# Fitting a nanobody to a heavy-metal-associated domain, one change at a time

The target is the heavy-metal-associated domain-containing protein from Halobacteriovorax. Domains of this family typically bind metal through a pair of cysteines, here C33 and C36.

Target sequence: MKKIILLLTFLISVSIQADNTVTKDYYVKGMTCGGCILGVKVALKKAEGVQFLDQNVSVGIARIKFNEKQYNGEETDCNASRAIEKYTEYKVFLDKAHKKLACNQL

The binder is a nanobody, a single antibody domain that reaches its target mostly through three loops, CDR1, CDR2 and CDR3. Residues are numbered sequentially along the chain, not by an antibody scheme.

Starting nanobody: QVQLQESGGGLVQAGGSLRLSCAASGSISNIEEMGWYRQAPGKQREFVAISEGGLNFEAGSVKGRFTISRDNAKNTVYLQMNSLEPEDTAVYYCNVEDSGEDYWGQGTQVTVSA

In silico complex, binder last:
Amino acid sequence: MKKIILLLTFLISVSIQADNTVTKDYYVKGMTCGGCILGVKVALKKAEGVQFLDQNVSVGIARIKFNEKQYNGEETDCNASRAIEKYTEYKVFLDKAHKKLACNQL
Amino acid sequence: QVQLQESGGGLVQAGGSLRLSCAASGSISNIEEMGWYRQAPGKQREFVAISEGGLNFEAGSVKGRFTISRDNAKNTVYLQMNSLEPEDTAVYYCNVEDSGEDYWGQGTQVTVSA
């Protein structure tokens, strides 16, 4: 109870913008090497329509941290997916099994 | 202010090879990224290759045919282009990121004839 109250007080006293973040995991099929990771990092860094607080790209996964103003649901997922595919030709998924494309739009 | 000079473009027959070079000069602070982009007539600028931190990446459309390399002592990046195809015809641009700022060369024309 005291720990929960302190955490709630801290969250209330901290800017909502600073604490309202969304972390998205994009599963990138074919990203298995260091150079491949560089390619995905660059694609996201230079993407139009994708802005983020932080990225952590490793084998098979691009983990992107957004604030609430930067993440617009499926639109943002599509923009990130299209940028990665444009630069690398890797397909991007929302699931580890590569069954759900991050973007279903043409 | 960083200045970029591309060279090595020209006219080549399909199946041929070219080697592009881009030398960075001027007020260089800390070059982080060096890379190549291209723009064909009527198309948007397209990523070709990038080099950062000892790692290289070539776009899927040119992988296996183009190879980026870098000489940090000369602040120079290269693009070896093999097995050239007519669709590779474009103006090739050097891009350098120095201390968070992007710099672009004026471009070098590559024309691949059938």
């Amino acid at each position: 109870m005291k720990k929960i109250i302190l955490l709630l007080t801290f969250l209330i006293s901290v800017s909502i913008q600073a604490d309202n973040t969304v972390t998205k995991d994009y599963y990138v099929k074919g990203m298995t090497c260091g150079g491949c990771i560089l390619g995905v990092k660059v694609a996201l860094k230079k993407a139009e329509g994708v802005q983020f607080l932080d990225q952590n790209v490793s084998v098979g996964i691009a983990r992107i941290k957004f604030n609430e103003k930067q993440y617009n649901g499926e639109e943002t997922d599509c923009n990130a997916s299209r940028a990665i595919e444009k630069y690398t030709e890797y397909k991007v998924f929302l699931d580890k099994a590569h069954k759900k494309l991050a973007c279903n739009q043409l | 202010q960083v200045q970029l000079q591309e060279s090595g473009g020209g006219l080549v027959q399909a199946g041929g090879s070219l080697r592009l070079s881009c030398a960075a000069s001027g007020s260089i602070s800390n070059i982080e990224e060096m890379g190549w982009y291209r723009q064909a007539p009527g198309k948007q600028r397209e990523f070709v290759a990038i080099s950062e931190g000892g790692l290289n990446f070539e776009a899927g459309s040119v992988k296996g045919r183009f190879t980026i390399s870098r000489d940090n002592a000369k602040n120079t990046v290269y693009l070896q282009m093999n097995s050239l195809e007519p669709e590779d015809t474009a103006v090739y641009y050097c891009n350098v990121e120095d201390s968070g700022e992007d710099y672009w060369g004026q471009g070098t024309q590559v024309t691949v004839s059938a």

In the modelled complex, the nanobody sits on a surface built from two parts of the target. One is the glycine-rich stretch from C33 to G39 with the helix that follows it, carrying L38, V42, K45 and K46. The other is a short segment around Y87. CDR2 supplies most of the greasy contact: I50 packs on L38 and V42, E52 lies against L38, L55 touches G34, and F57 covers G35, C36, G39 and T88. Framework residue F47 rests on Y87. Around this core are charges: the binder's E33 in CDR1 and E97 in CDR3 both form salt bridges with the target's K45, and D102 in CDR3 pairs with K46.

Nothing here was measured: the structures are computed, and the effect of each change was inferred from how favorably a structure prediction model rated the interface. Each mutant below is compared with the parent, the best design up to that point.

## E33I, L55T and F57L

The first mutant carried three changes. In CDR1, E33 gave up its acidic side chain, and with it the salt bridge to K45, for isoleucine. In CDR2, L55, which touched G34, became threonine, and F57, the broad aromatic over G35, C36, G39 and T88, became leucine.

Predicted binding was stronger, and this mutant became the new parent. I33 now packed on V42, T55 reached both G34 and L38, and L57 kept only G35. Elsewhere, the binder's Y37 gained packing and a hydrogen bond with Y87, and E52 gained a salt bridge with K41. A greasy residue facing V42 is a plausible benefit, but the three changes came together and the credit can't be divided.

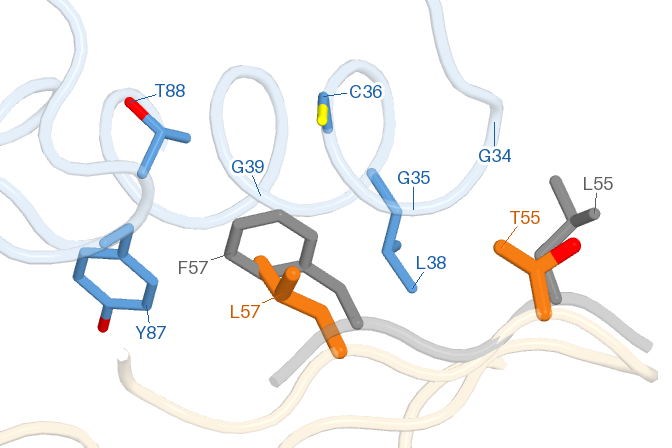
Close-up of F57L and L55T, with the old side chains in gray, the new ones in orange, and target residues G34, G35, C36, L38, G39, Y87 and T88 in blue. Throughout, dashed lines are the polar contacts of just the one model drawn; a bond that most other predictions lack is treated as absent in the text.

## E52D

E52 sits in CDR2, where it lay against L38 and, in the new parent, also formed a salt bridge with K41. The change to aspartate kept the negative charge but shortened the side chain.

The predicted effect was positive, and D52 was carried forward. The contact with L38 remained while the salt bridge with K41 disappeared, so the contacts alone don't explain the gain. One possibility is that the shorter acid suits this spot better than a longer one stretched toward a lysine.

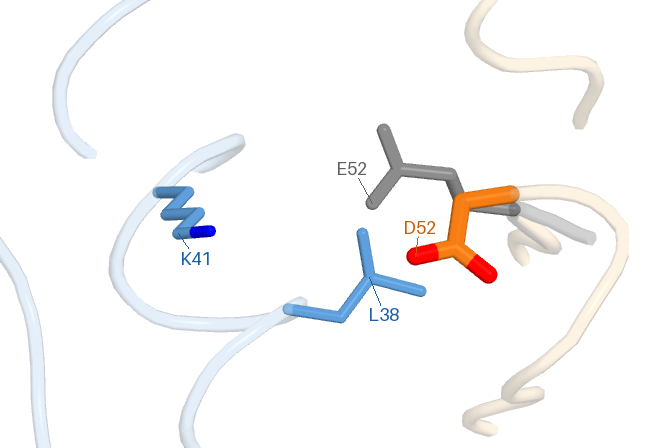
Close-up of E52D beside target residues L38 and K41.

## D52N, L57K and N95D

This mutant again combined three changes. D52, resting on L38, lost its charge by becoming asparagine. L57, packed on G35, became a positively charged lysine. In CDR3, N95, which was hydrogen-bonded to K46, became aspartate.

The mutant was predicted to bind less well than the parent, which stayed in place. The aspartate did turn the hydrogen bond into a salt bridge with K46, while N52 and K57 kept their neighbors' contacts with L38 and G35. E97, however, no longer packed on K45. Placing a charged lysine in a largely greasy patch may have cost more than the new salt bridge returned, but the combination can't settle which change did the harm.

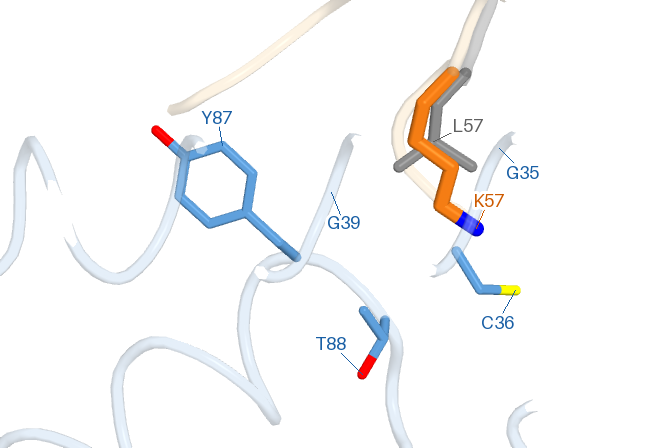
Close-up of L57K beside target residues G35, C36, G39, Y87 and T88.

## N95G

Here N95 was changed alone, to glycine. In the parent its side chain made a hydrogen bond to K46, next to the salt bridge that D102 formed with the same lysine.

The change was predicted to diminish binding by a large margin. The model could no longer place the mutant on the target with confidence, so there are no new contacts to read. Glycine has no side chain with which to replace the lost hydrogen bond, which probably contributed.

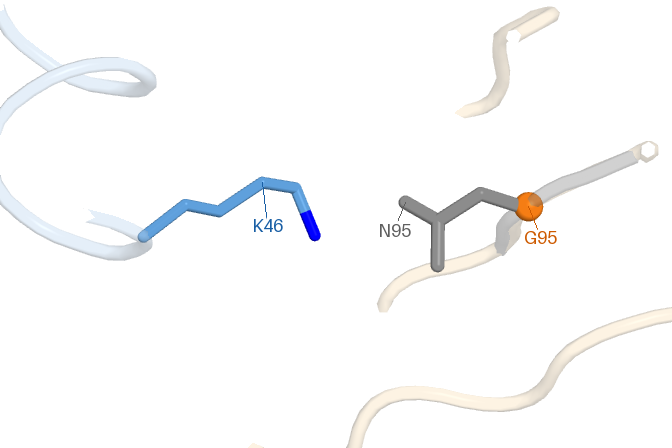
Close-up of N95G, laid onto the earlier design's pose, beside target residue K46.

## L57E

L57 is the CDR2 leucine packed on G35. Glutamate is of broadly similar length, but it brings a negative charge to a place where the parent had a greasy side chain.

Predicted binding was much weaker, and the parent stood. No trustworthy placement of the mutant emerged. The likely reason is that a charged group is costly to bury against glycine and hydrophobic neighbors, with no partner there to repay it.

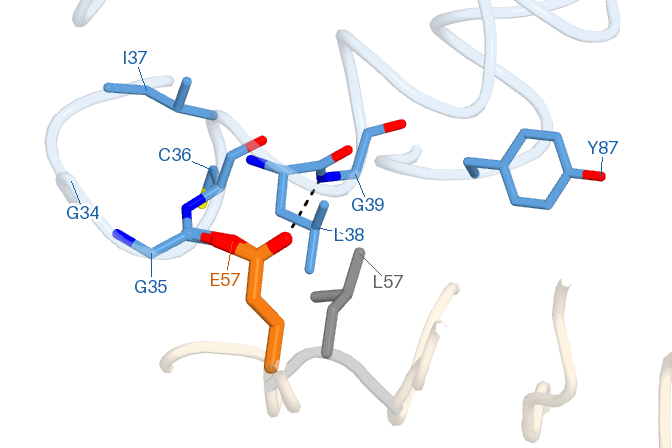
Close-up of L57E beside target residues G34, G35, C36, I37, L38, G39 and Y87.

## S51A

S51 lies between two contact residues of CDR2, I50 and D52, yet made only a glancing contact with L38. Alanine removes its hydroxyl and leaves a small, nonpolar side chain.

The model saw next to no difference, and the parent was kept. A51 grazed L38 just as serine had, although T55 lost its packing on G34. With so little contact to begin with, the hydroxyl was probably doing little for the interface.

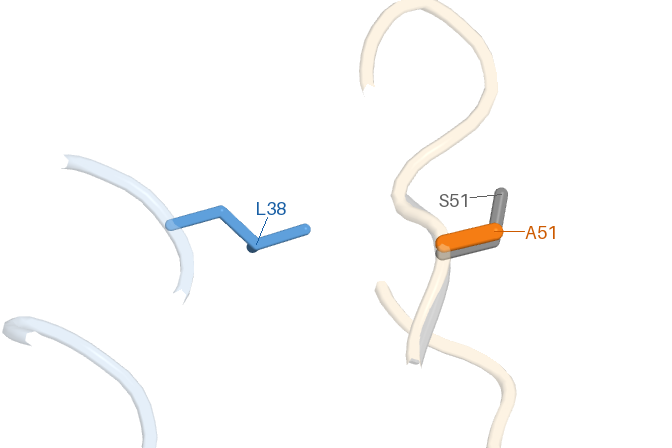
Close-up of S51A beside target residue L38.

## I50Y

I50 sat at the center of the CDR2 surface, packed on L38, V42 and Y87 at once. Tyrosine is much larger, and it adds an aromatic ring and a polar hydroxyl.

The predicted effect was strongly negative. The complex could not be modelled with confidence, so the new ring's surroundings are unknown. A likely explanation is size: a space filled by isoleucine among three target side chains may have no room for tyrosine.

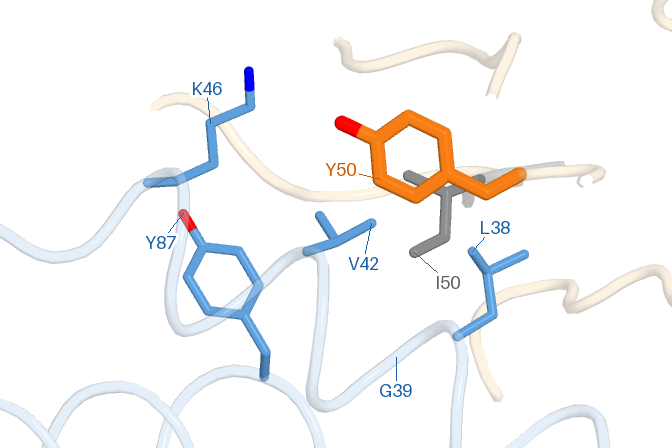
Close-up of I50Y beside target residues L38, G39, V42, K46 and Y87.

## D102K

D102, in CDR3, formed a salt bridge with K46 of the target. Changing it to lysine reversed its charge.

This was predicted to weaken binding severely, and the parent remained. The model gave no dependable pose. The chemistry is simple enough to suggest a cause: where opposite charges had attracted, two positive ones would now repel.

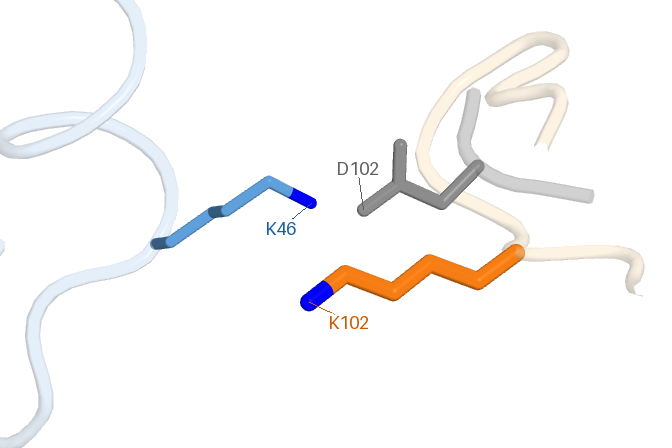
Close-up of D102K beside target residue K46.

## E97Y

E97, also in CDR3, both packed on K45 and formed a salt bridge with it. Tyrosine could still cover the lysine but could not offer a negative charge.

The mutant came out behind the parent in predicted binding. As one might expect, Y97 kept the packing on K45 and lost the salt bridge. That points to the charge as the part of E97 that mattered here, since contact alone did not make up for it.

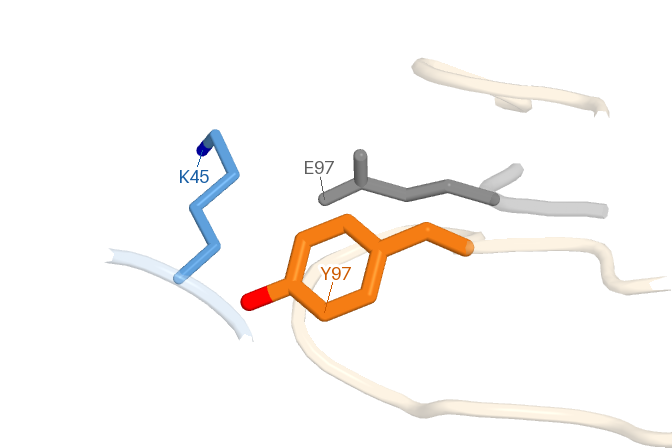
Close-up of E97Y beside target residue K45.

## S51L

S51 was changed again, this time to leucine, a far bulkier and greasier residue than serine. The parent's serine only brushed against L38.

Predicted binding was essentially unchanged, so the parent was kept. L51 touched L38 as lightly as serine had. The added bulk apparently found no real surface to cover, which agrees with the idea that this position sits at the margin of the contact.

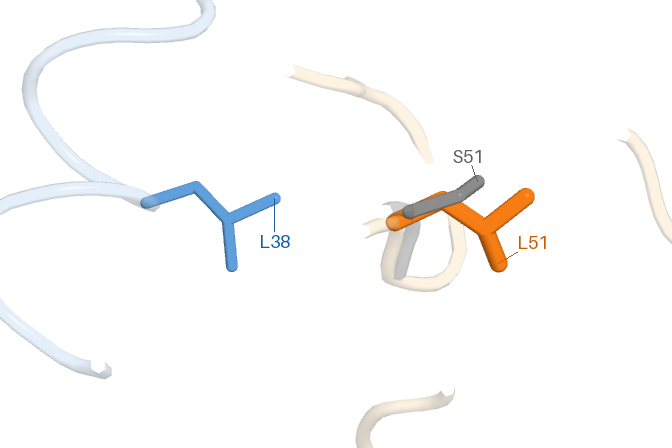
Close-up of S51L beside target residue L38.

## L57I

Leucine and isoleucine have the same atoms in a different arrangement, so this was a subtle change to the CDR2 residue packed on G35. Isoleucine branches closer to the backbone.

Even so, the model favored the parent. I57 kept G35 and even added L38, while T55 lost its packing on G34. The contacts don't account for the drop: the same T55 contact vanished in S51A without a predicted cost. Side-chain shape may matter at this position, but that is a tentative reading.

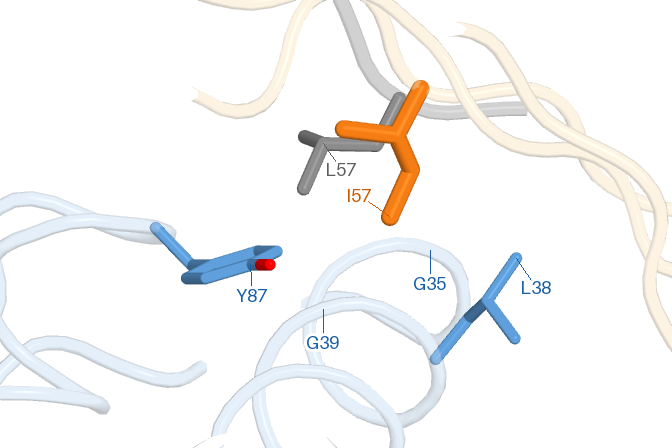
Close-up of L57I beside target residues G35, L38, G39 and Y87.

## D52H

D52 lay against L38 with its short acidic side chain. Histidine replaces it with a larger ring and removes the negative charge.

The predicted loss was large, and the parent stayed. The mutant had no reliable pose from which to read contacts. Both the added size and the missing charge are possible causes, and this result doesn't separate them.

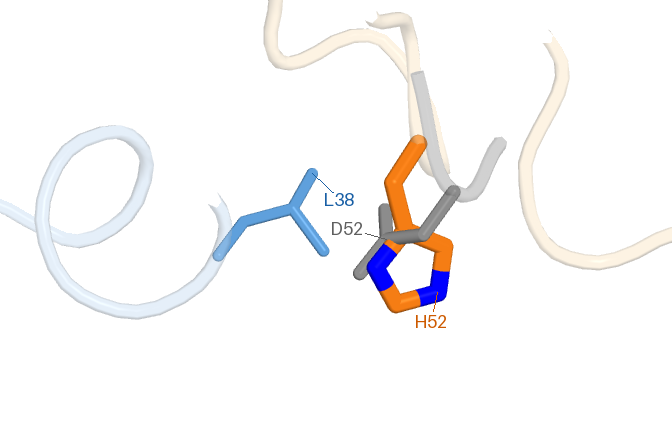
Close-up of D52H beside target residue L38.

## I33F

I33, the CDR1 residue packed on V42, became phenylalanine, which is also hydrophobic but larger and aromatic.

Predicted binding fell sharply, though the contacts looked richer. F33 touched L38, V42 and K45, and the neighboring E32 gained a salt bridge with K45, while E97 stopped packing on that lysine. The contacts therefore don't explain the size of the loss. Perhaps the bulkier ring forced a poorer fit around it, but this stays a guess.

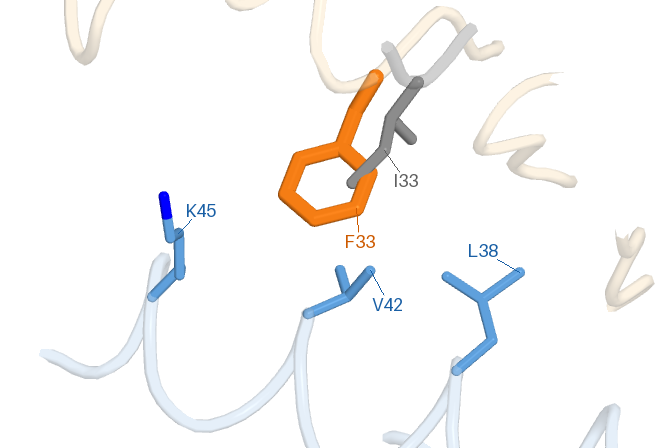
Close-up of I33F beside target residues L38, V42 and K45.

## I50V, D52S and T55V

Three CDR2 residues changed together. I50, packed on L38, V42 and Y87, was trimmed to valine. D52, against L38, became the smaller, uncharged serine. T55, touching G34, swapped its hydroxyl for a methyl group as valine.

The combination was predicted to be far worse than the parent. None of the three new side chains could be placed with confidence. Losing bulk at one position, charge at another and polarity at a third could each have hurt, and nothing in this mutant says which dominated.

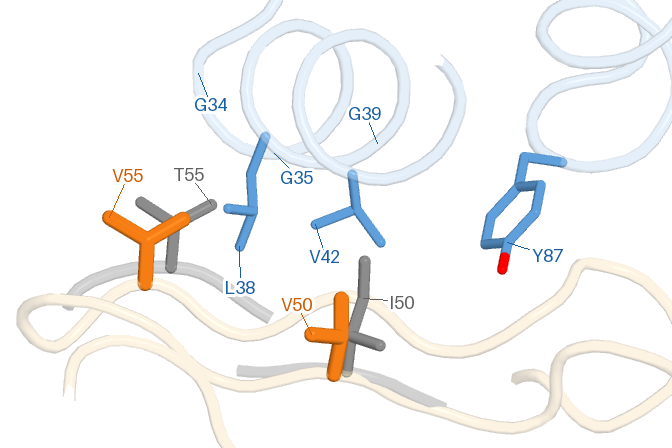
Close-up of I50V and T55V beside target residues G34, G35, L38, G39, V42 and Y87.

## D52L, N56R and E97P

This mutant spanned two loops. In CDR2, D52 became a greasy leucine, and N56, which barely met G35, became a long, positively charged arginine. In CDR3, E97, with its packing and salt bridge to K45, became proline.

Binding was predicted to suffer badly, and the parent held its place. Again no pose could be trusted. Proline cannot form E97's salt bridge, a likely part of the problem, but the shares of the other two changes are unknown.

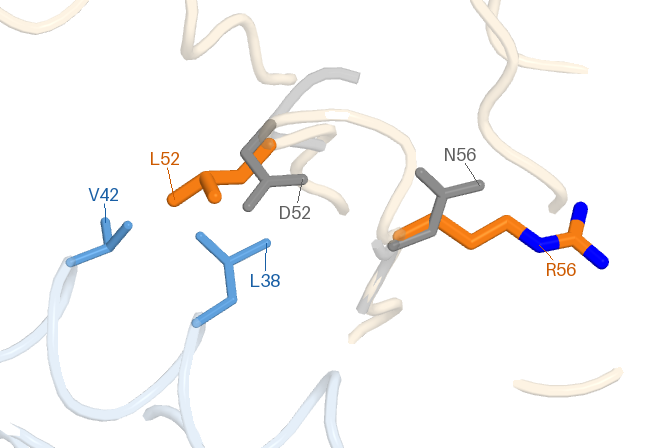
Close-up of D52L and N56R, laid onto the earlier design's pose, beside target residues L38 and V42.

## L57F

This change put back the phenylalanine that the starting nanobody had at position 57, now in the setting of the improved parent, where L57 packed only on G35.

The predicted effect was negative. F57 recovered its wide reach over G35, C36, G39 and T88, but other contacts went missing: I33 left V42, Y37 lost its hydrogen bond to Y87, and T55 left G34. The larger ring seems to have gained local contact at the expense of the rest of the interface.

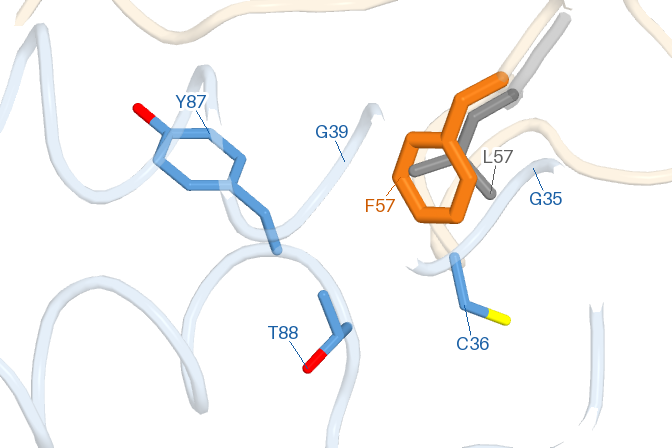
Close-up of L57F beside target residues G35, C36, G39, Y87 and T88.

## T55L

This was another return to a starting residue, with T55, packed on G34, becoming leucine again. It exchanged a small, partly polar side chain for a larger hydrophobic one.

The model rated mutant and parent about equally, so the parent was retained. L55 held on to G34 and added L38. The extra greasy contact brought no clear predicted benefit, which suggests that either type of side chain is acceptable in this setting.

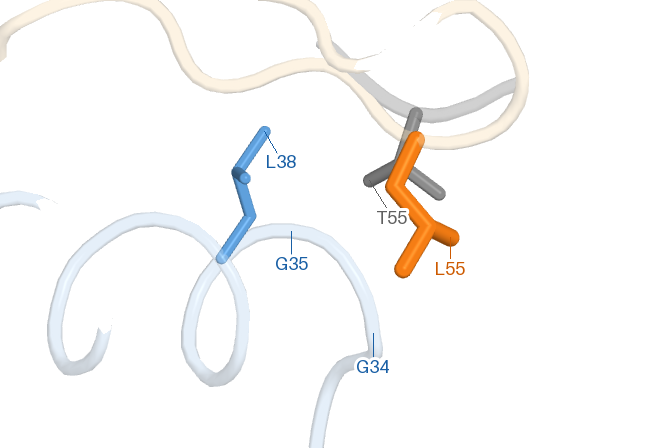
Close-up of T55L beside target residues G34, G35 and L38.

## I50V

Here the trimming of I50 was tested on its own. Valine is one carbon smaller than isoleucine and equally nonpolar, so this asked how much that carbon mattered against L38, V42 and Y87.

Predicted binding was weaker, though not as drastically as in the triple mutant that included the same change. V50 still packed on L38 and V42 but no longer reached Y87. The smaller side chain probably left part of that surface uncovered.

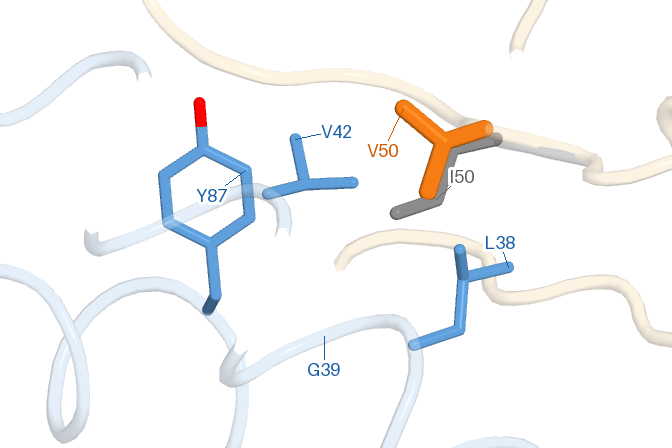
Close-up of I50V beside target residues L38, G39, V42 and Y87.

## N56F

N56, in CDR2 between T55 and L57, had only a marginal contact with G35. Phenylalanine replaced its polar side chain with a large aromatic one.

This change was predicted to boost binding, and F56 joined the parent. The ring itself made only light contact, with G35 and L38. Its neighbors shifted more: T55 exchanged its packing on G34 for a side-chain hydrogen bond to that residue's backbone, and L57 now packed on Y87. The gain may therefore come partly from how F56 settles the loop, along with its added greasy surface.

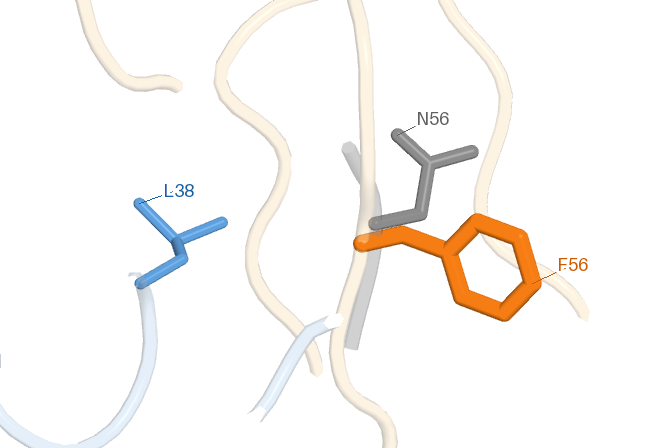
Close-up of N56F beside target residue L38.

## The final design

With N56F, the parent became the best design of the series. It differs from the starting nanobody by E33I, E52D, L55T, N56F and F57L, and its predicted improvement over that start is large. The model's confidence in the interface is only moderate, and whether the design binds at all remains unknown.

Final nanobody: QVQLQESGGGLVQAGGSLRLSCAASGSISNIEIMGWYRQAPGKQREFVAISDGGTFLEAGSVKGRFTISRDNAKNTVYLQMNSLEPEDTAVYYCNVEDSGEDYWGQGTQVTVSA

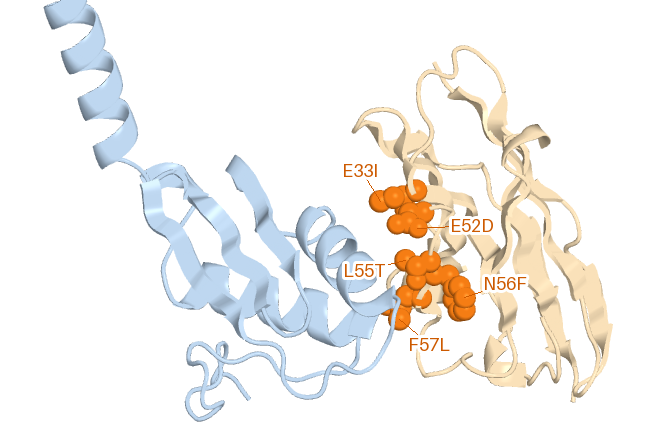
The whole final complex, with the target in pale blue, the binder in pale orange, and the side chains that differ from the start shown as orange spheres.

## What this target wants from a binder

The predictions favor a nanobody with a compact greasy center and a few well-placed acids around it. At the center is position 50, facing L38, V42 and Y87. Isoleucine was preferred there: valine gave up some contact and tyrosine was much worse. Position 33 can add to this center from CDR1. Isoleucine packs on L38 and V42 in the final model, and phenylalanine was a poor substitute, though isoleucine's own contribution was never isolated from the changes that came with it.

Position 57, over the glycine-rich stretch and near Y87, favors leucine. Isoleucine and phenylalanine both lost ground, and glutamate lost far more. Lysine appeared only in a losing combination, so its own effect is uncertain. The lesson is that a wider side chain is not automatically a better one, even when it touches more of the target.

The target's K45 and K46 call for partners in CDR3. Glutamate at 97 pairs with K45, and aspartate at 102 with K46. Tyrosine at 97 kept contact but not charge and fell behind, while lysine at 102 was strongly disfavored. Asparagine at 95 adds a hydrogen bond to K46 and should not be cut back to glycine. Aspartate there was tried only alongside other changes, so it remains an open question.

Position 52, against L38, favors a short acid. Aspartate beat glutamate, and histidine was much worse, for reasons the contacts leave unclear. Asparagine, serine and leucine were seen there only in losing combinations. At position 56, phenylalanine outdid asparagine, while arginine was tested only as part of a failing group.

Some positions are more forgiving. Serine, alanine and leucine were nearly equivalent at 51, and threonine and leucine at 55. The predictions favor spending effort elsewhere: keep the center snug, keep acids facing the lysines, and avoid both oversized rings in the center and charges at position 57.